Notebook record: a nanobody against a VapC-family toxin

The target was a type II toxin-antitoxin system VapC family toxin from an Acidimicrobiaceae bacterium; the chain used may be one domain of it. VapC toxins are generally ribonucleases held in check by a partner antitoxin. The binder was a nanobody of 114 residues, and both chains are numbered sequentially from their first residue.

Target sequence: MKFVDTSWWVAWALPDDARHNDALAMSARLGDGERLLTTSLVVGETWTFLRYRDGHRTAVGFLDEVEDFGSVGKLTVHAVTTEEQPRVWRWLRRHNERPYSSVDATSFEVMRARRLREALTFVLRV

Starting design: QVQLVESGGGLVQAEGSLRLSCLVSGDFFDLLPMGWYRQAPGKQREFVARIRFGSTINYADSVRGRFTISKDNSKKTLYLQMGSLQPEDTAVYYCRLEGSDGYWGQGTQVTVSS

The structures and binding effects in this document were all computed, not measured, and whether any of these designs binds in reality is unknown.

In its modelled pose, the starting design sat mainly on helical parts of the target, with CDR1 supplying most of the contacts. Binder Leu31 lay among target Trp8, Trp12, Ser27 and Phe69, and its backbone hydrogen-bonded to Trp12. Binder Phe28 rested against target Leu30, Glu34, Leu36 and Lys74. Binder Asp27 reached the loop at target Asp32 and Gly33, while binder Asp30 sat near target Glu65 and Phe69. Binder Leu32 and Pro33 touched target Leu24. From CDR2, binder Phe53 met target Trp12, Ala13, Gly61, Phe62 and Glu65. From CDR3, binder Tyr103 touched target Ala28. Each mutant below carried one replacement, made on the best design so far.

1. The first mutant carried D27A, at the start of CDR1. The predicted effect of D27A on binding was roughly neutral, and the starting design stayed in place. Binder Asp27 had hydrogen-bonded through its backbone to target Asp32 and through its side chain to the backbone of target Gly33, with its negative charge close to that of Asp32. Ala27 kept only slight contact with target Leu30, Gly31 and Asp32. Relief from the like charge may have offset the lost hydrogen bonds.

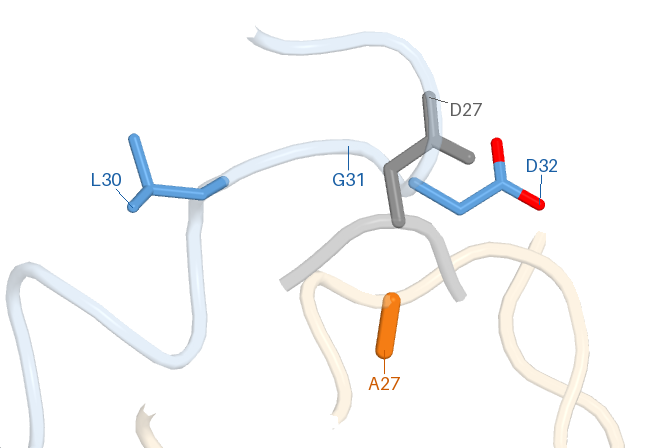
Close-up of D27A, with the old side chain in gray, the new one in orange and target residues Leu30, Gly31 and Asp32 in blue. Dashes in these pictures mark polar contacts in a single prediction; some don't hold up in repeat predictions, and the text doesn't count them.

2. The next mutant carried D30S, in the middle of CDR1. Computed D30S vs. the best design so far: positive for binding, and the replacement was carried forward. Binder Asp30 had placed its negative charge close to that of target Glu65 while touching target Phe69. Ser30 hydrogen-bonded to Glu65 instead, and the Phe69 contact was no longer seen. A likely reason is that a small, neutral, polar side chain suits an acidic neighbor better than a second acid does.

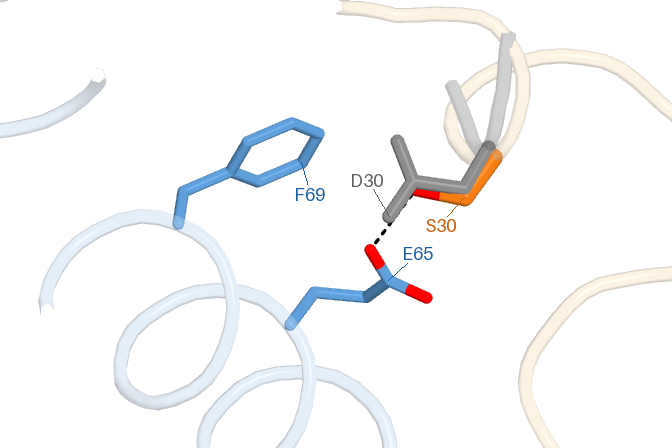
Close-up of D30S, with target residues Glu65 and Phe69.

3. This mutant returned to position 27 with D27G, now alongside Ser30. Predicted binding change for D27G: a large decrease, so Asp27 was retained. In the best design so far, Asp27 had the contacts described earlier plus a salt bridge with target Lys74. With Gly27, the model no longer settled on a reliable placement, so there were no new contacts to compare. Alanine had also removed the acidic side chain, without this penalty, though on the starting design. The extra backbone freedom of glycine may therefore have mattered more than the lost charge.

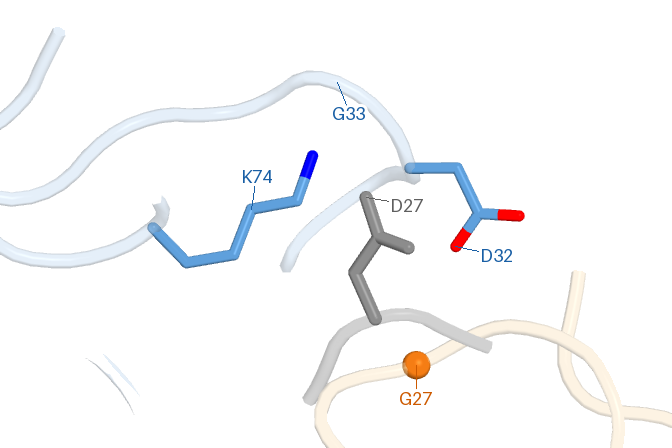
Close-up of D27G, with target residues Asp32, Gly33 and Lys74.

4. The fourth mutant carried T56R, in CDR2. The predicted effect of T56R on binding was favorable, and Arg56 was carried forward beside Ser30. Binder Thr56 had made no steady contact with the target. Arg56 formed a salt bridge with target Asp54, hydrogen-bonded to target Thr58 and lay against target Pro15. The longer, positively charged side chain probably helped by reaching an acidic residue that threonine had left unused.

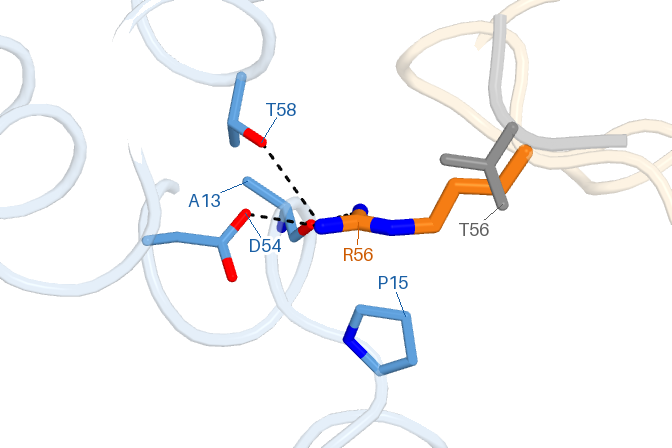
Close-up of T56R, with target residues Ala13, Pro15, Asp54 and Thr58.

5. The fifth mutant carried P33E, near the end of CDR1. Computed P33E vs. the best design so far: positive for binding, and Glu33 was carried forward. Binder Pro33 had only rested against target Leu24. Glu33 kept that contact and added a hydrogen bond to target His20, a plausible source of the gain. Neighboring contacts shifted too: binder Arg52 now touched target Pro15 and binder Tyr103 touched target Ala28, while binder Leu32 lost target Leu24 and Ser27, and binder Ser100 lost target Ala25.

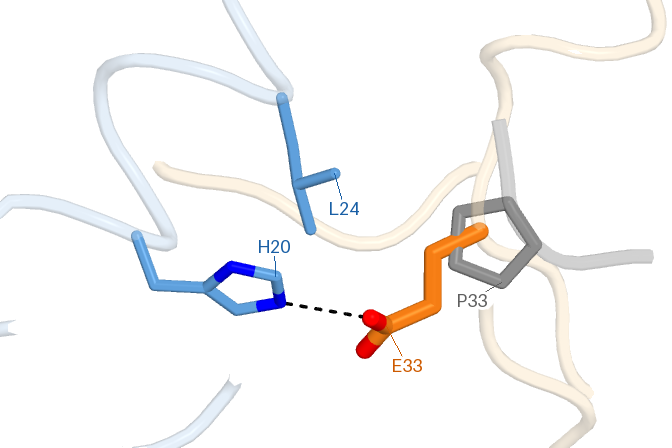
Close-up of P33E, with target residues His20 and Leu24.

6. The sixth mutant carried L32Y, next to the residue just changed. Predicted binding change for L32Y: an increase, and Tyr32 was carried forward. Binder Leu32 had lain against target Ala28, and Tyr32 did the same. The only other recorded difference was that binder Leu97, in CDR3, now touched Ala28 as well. The larger aromatic side chain may have filled this area more fully, but the contacts alone explain little of the predicted gain.

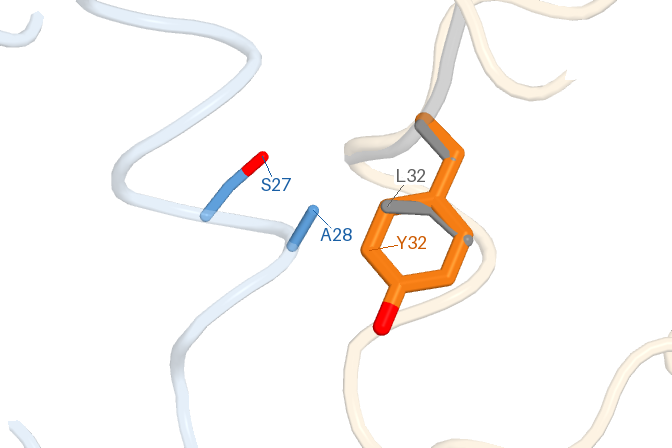
Close-up of L32Y, with target residues Ser27 and Ala28.

7. The seventh mutant carried L31S, in CDR1. The predicted effect of L31S on binding was strongly detrimental, and Leu31 was retained. Leu31 had lain against target Trp12, Ser27 and Phe69, with its backbone hydrogen-bonded to Trp12. Ser31 kept that hydrogen bond and touched Trp12 and Phe69, but lost Ser27. Backbone hydrogen bonds from binder Asp27 to target Asp32 and from binder Gly54 to target Arg57 also disappeared. The likely cause is that serine is too small and polar to replace leucine beside these aromatic residues.

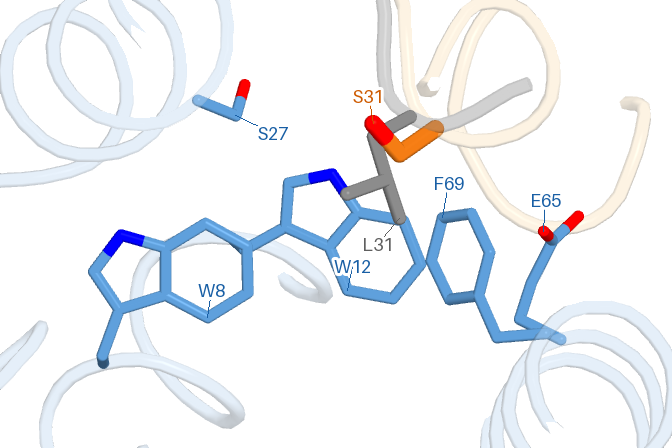
Close-up of L31S, with target residues Trp8, Trp12, Ser27, Glu65 and Phe69.

8. The eighth mutant carried F28N, also in CDR1. Computed F28N vs. the best design so far: negative for binding, so Phe28 stayed. Its ring had rested against target Leu30, Glu34, Leu36, Phe69 and Lys74. Asn28 hydrogen-bonded to the backbone of target Leu30 and Gly31 and to Lys74, but of the earlier contacts by packing it kept only Leu30. Binder Asp27 lost its backbone hydrogen bond to target Asp32 and its packing against Lys74, and binder Ser30 lost its hydrogen bond to target Glu65. The new polar contacts apparently did not make up for the missing aromatic bulk.

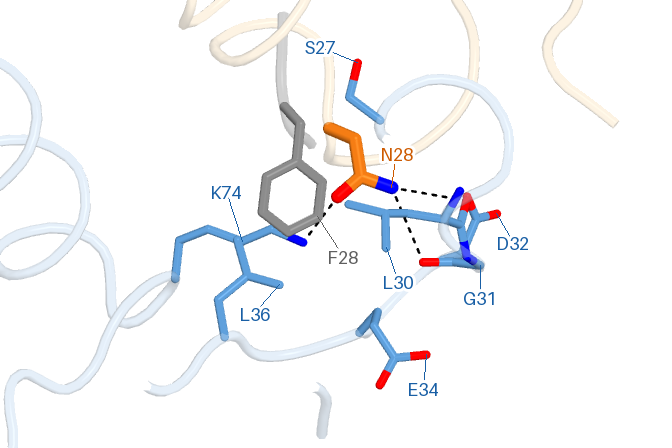
Close-up of F28N, with target residues Ser27, Leu30, Gly31, Asp32, Glu34, Leu36 and Lys74.

9. The ninth mutant carried L31M, at the position tested two mutants earlier. Predicted binding change for L31M: essentially none, and Leu31 was kept. Met31 preserved the backbone hydrogen bond to target Trp12 and the contacts with Trp12, Ser27 and Phe69, and it also touched target Trp9. Binder Asp101 gained a contact with target Ala25. Methionine is nonpolar and similar in size to leucine, which probably explains why it served about as well where serine had not.

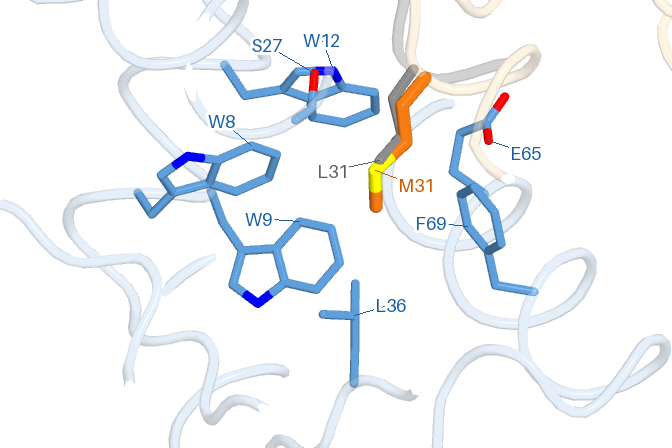
Close-up of L31M, with target residues Trp8, Trp9, Trp12, Ser27, Leu36, Glu65 and Phe69.

10. The tenth mutant carried F53S, in CDR2. The predicted effect of F53S on binding was detrimental, and Phe53 was retained. Phe53 had covered target Trp12, Ala13, Gly61, Phe62 and Glu65. Ser53 hydrogen-bonded to the backbone of Trp12 and still touched that residue, but the other four contacts were gone. One new hydrogen bond probably could not repay the loss of so much nonpolar surface.

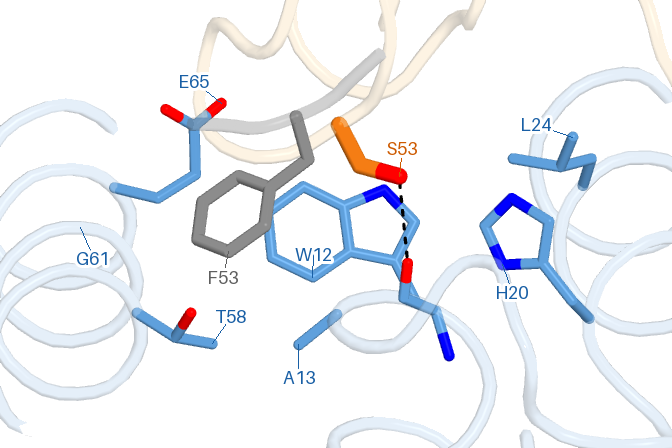
Close-up of F53S, with target residues Trp12, Ala13, His20, Leu24, Thr58, Gly61 and Glu65.

11. The eleventh mutant carried S100Y, in CDR3. Computed S100Y vs. the best design so far: negative for binding, so Ser100 stayed. Ser100 had shared a backbone-to-backbone hydrogen bond with target Asn21, touched that residue and hydrogen-bonded to target Asp22. Tyr100 lay against both Asn21 and Asp22, but neither hydrogen bond remained. The bulk of tyrosine may have prevented the close approach that the smaller serine allowed.

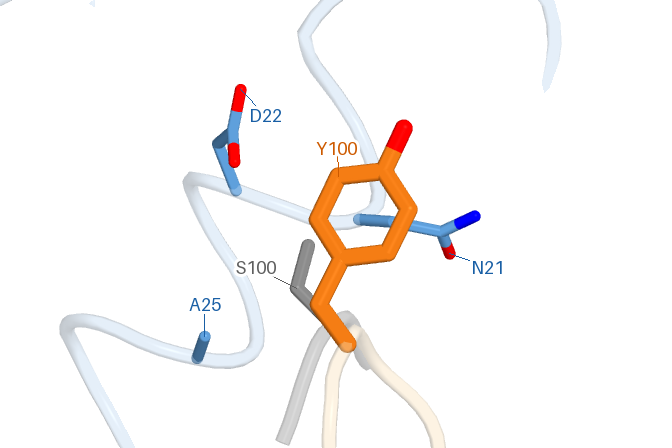
Close-up of S100Y, with target residues Asn21, Asp22 and Ala25.

12. The twelfth mutant carried R52Y, in CDR2. Predicted binding change for R52Y: essentially none, and Arg52 was kept. Both Arg52 and Tyr52 rested against target Pro15. Elsewhere, binder Gly54 lost its backbone hydrogen bond to target Arg57, and binder Arg56 lost its salt bridge with target Asp54. Either side chain could evidently cover the proline, but the contacts do not show what balanced the two losses.

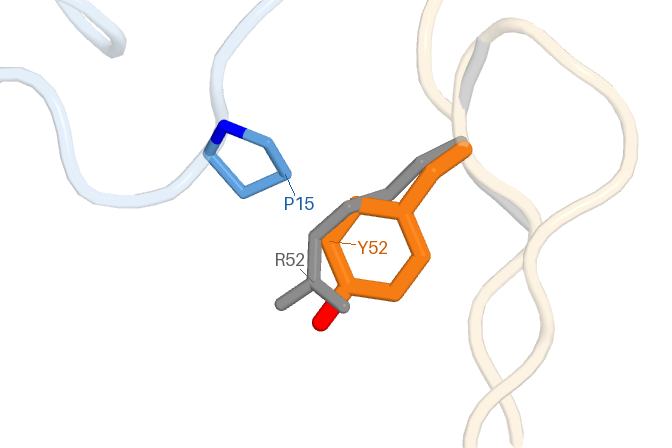
Close-up of R52Y, with target residue Pro15.

13. The thirteenth mutant carried S55D, in CDR2. The predicted effect of S55D on binding was about neutral, and Ser55 was kept. The backbone of Ser55 had hydrogen-bonded to target Arg57; Asp55 made no steady contact with the target. Binder Gly54 lost its own backbone hydrogen bond to Arg57 as well. These two hydrogen bonds may contribute little, since the model gave them up at no clear cost.

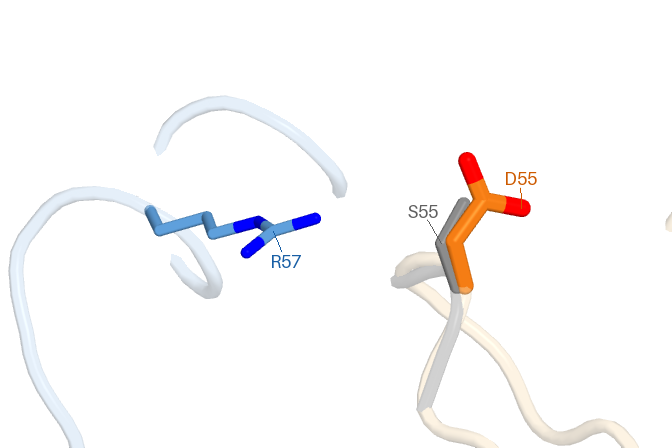
Close-up of S55D, with target residue Arg57.

14. The fourteenth mutant carried F28E, at the CDR1 position where asparagine had been tried. Computed F28E vs. the best design so far: strongly negative for binding, and Phe28 was retained. Glu28 still lay against target Leu30 and Phe69, but the contacts with target Glu34, Leu36 and Lys74 were gone. Binder Asp27 again lost its backbone hydrogen bond to target Asp32, and binder Arg56 now sat close to the like charge of target Arg57. As with asparagine, the loss of the nonpolar aromatic ring is the likeliest cause.

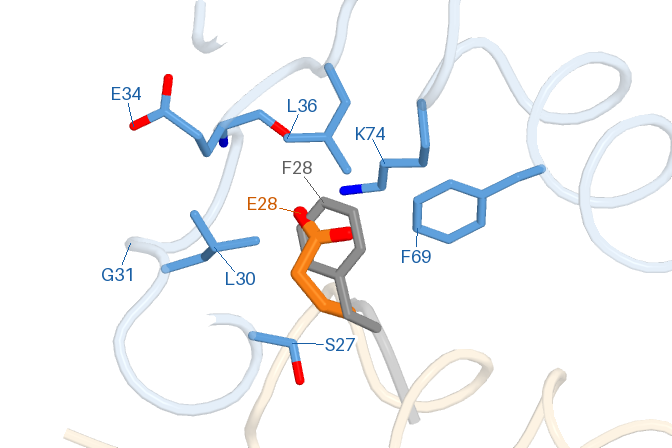
Close-up of F28E, with target residues Ser27, Leu30, Gly31, Glu34, Leu36, Phe69 and Lys74.

15. The fifteenth mutant carried S100N, back in CDR3. Predicted binding change for S100N: essentially none, and Ser100 was kept. Asn100 reproduced the backbone-to-backbone hydrogen bond with target Asn21, the packing against that residue and the hydrogen bond to target Asp22. Asparagine is polar and much smaller than tyrosine, which probably let it preserve what tyrosine had lost.

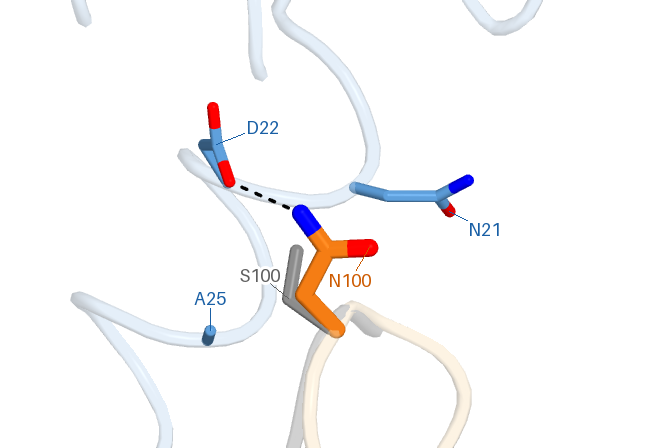
Close-up of S100N, with target residues Asn21, Asp22 and Ala25.

16. The sixteenth mutant carried S30V, at the CDR1 position facing target Glu65. The predicted effect of S30V on binding was detrimental, and Ser30 was retained. Val30 gave up the hydrogen bond to Glu65 and lay against target Phe69 instead. Binder Gly54 also lost its backbone hydrogen bond to target Arg57. Valine's side chain cannot hydrogen-bond, so it probably left the acidic Glu65 without a suitable partner.

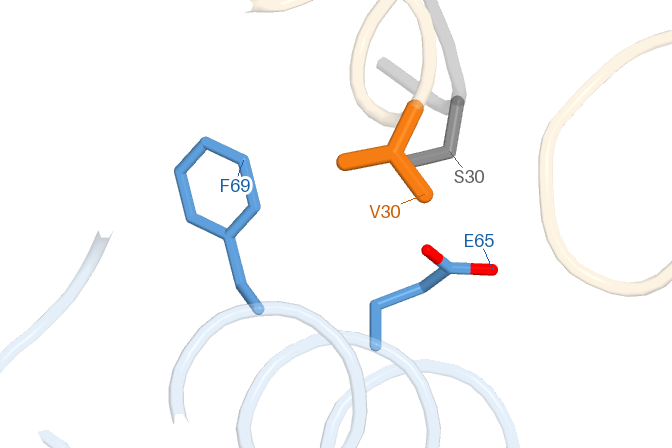
Close-up of S30V, with target residues Glu65 and Phe69.

17. The last mutant carried Y103R, in CDR3. Computed Y103R vs. the best design so far: flat for binding, and Tyr103 was kept. Tyr103 had rested against target Ala28, whereas Arg103 made only faint contact with Ala28 and target Arg29. The tyrosine contact was probably a minor contributor, as weakening it had no clear predicted cost.

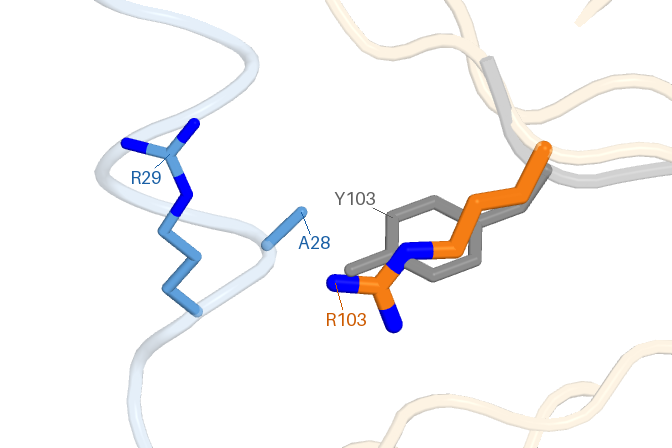
Close-up of Y103R, with target residues Ala28 and Arg29.

The overall best was therefore the sixth mutant, which carried D30S, T56R, P33E and L32Y together. It was predicted to bind far better than the starting design, and its modelled interface was confident. Beyond the contacts already described, binder Asp101 formed a salt bridge with target Arg29, and framework residue Val2 touched target Ala28.

Final design: QVQLVESGGGLVQAEGSLRLSCLVSGDFFSLYEMGWYRQAPGKQREFVARIRFGSRINYADSVRGRFTISKDNSKKTLYLQMGSLQPEDTAVYYCRLEGSDGYWGQGTQVTVSS

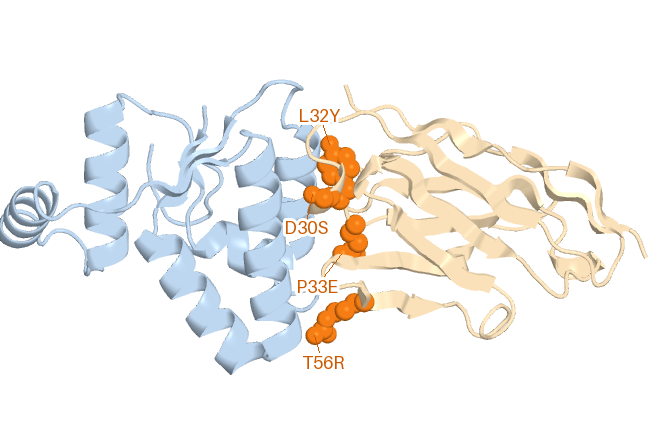
The whole final complex, with the target in pale blue, the binder in pale orange and the side chains that differ from the start as orange spheres.

Taken together, the predictions favor a binder that covers the target's nonpolar helical surface and answers the charged and polar residues around it. Three binder positions carried the nonpolar part. Position 31 called for a sizeable nonpolar side chain beside target Trp12 and Phe69: leucine and methionine ranked alike, and serine fell far behind. Position 28 favored phenylalanine over asparagine or glutamate, and position 53 favored phenylalanine over serine. At all three, polar replacements were predicted to weaken binding, even when they formed new hydrogen bonds.

Around that core, matched polarity was favored. Next to target Glu65, position 30 did best with serine, ahead of both an acid and a nonpolar valine. Arginine at position 56, near target Asp54, and glutamate at position 33, near target His20, were each predicted to help, although the arginine's salt bridge was later lost in one mutant without a clear penalty. Position 100 suited a small polar residue, serine or asparagine, better than bulky tyrosine. Tyrosine at position 32 was favored over leucine, for reasons the contacts leave mostly open.

Position 27 should not be glycine; alanine matched aspartate there, but only on the starting design. Positions 52, 55 and 103 tolerated the single replacement tried at each, so they look like freer places for change. The main things to avoid are polar substitutions in the nonpolar core, an acid or a purely nonpolar side chain facing Glu65, and excess bulk at position 100.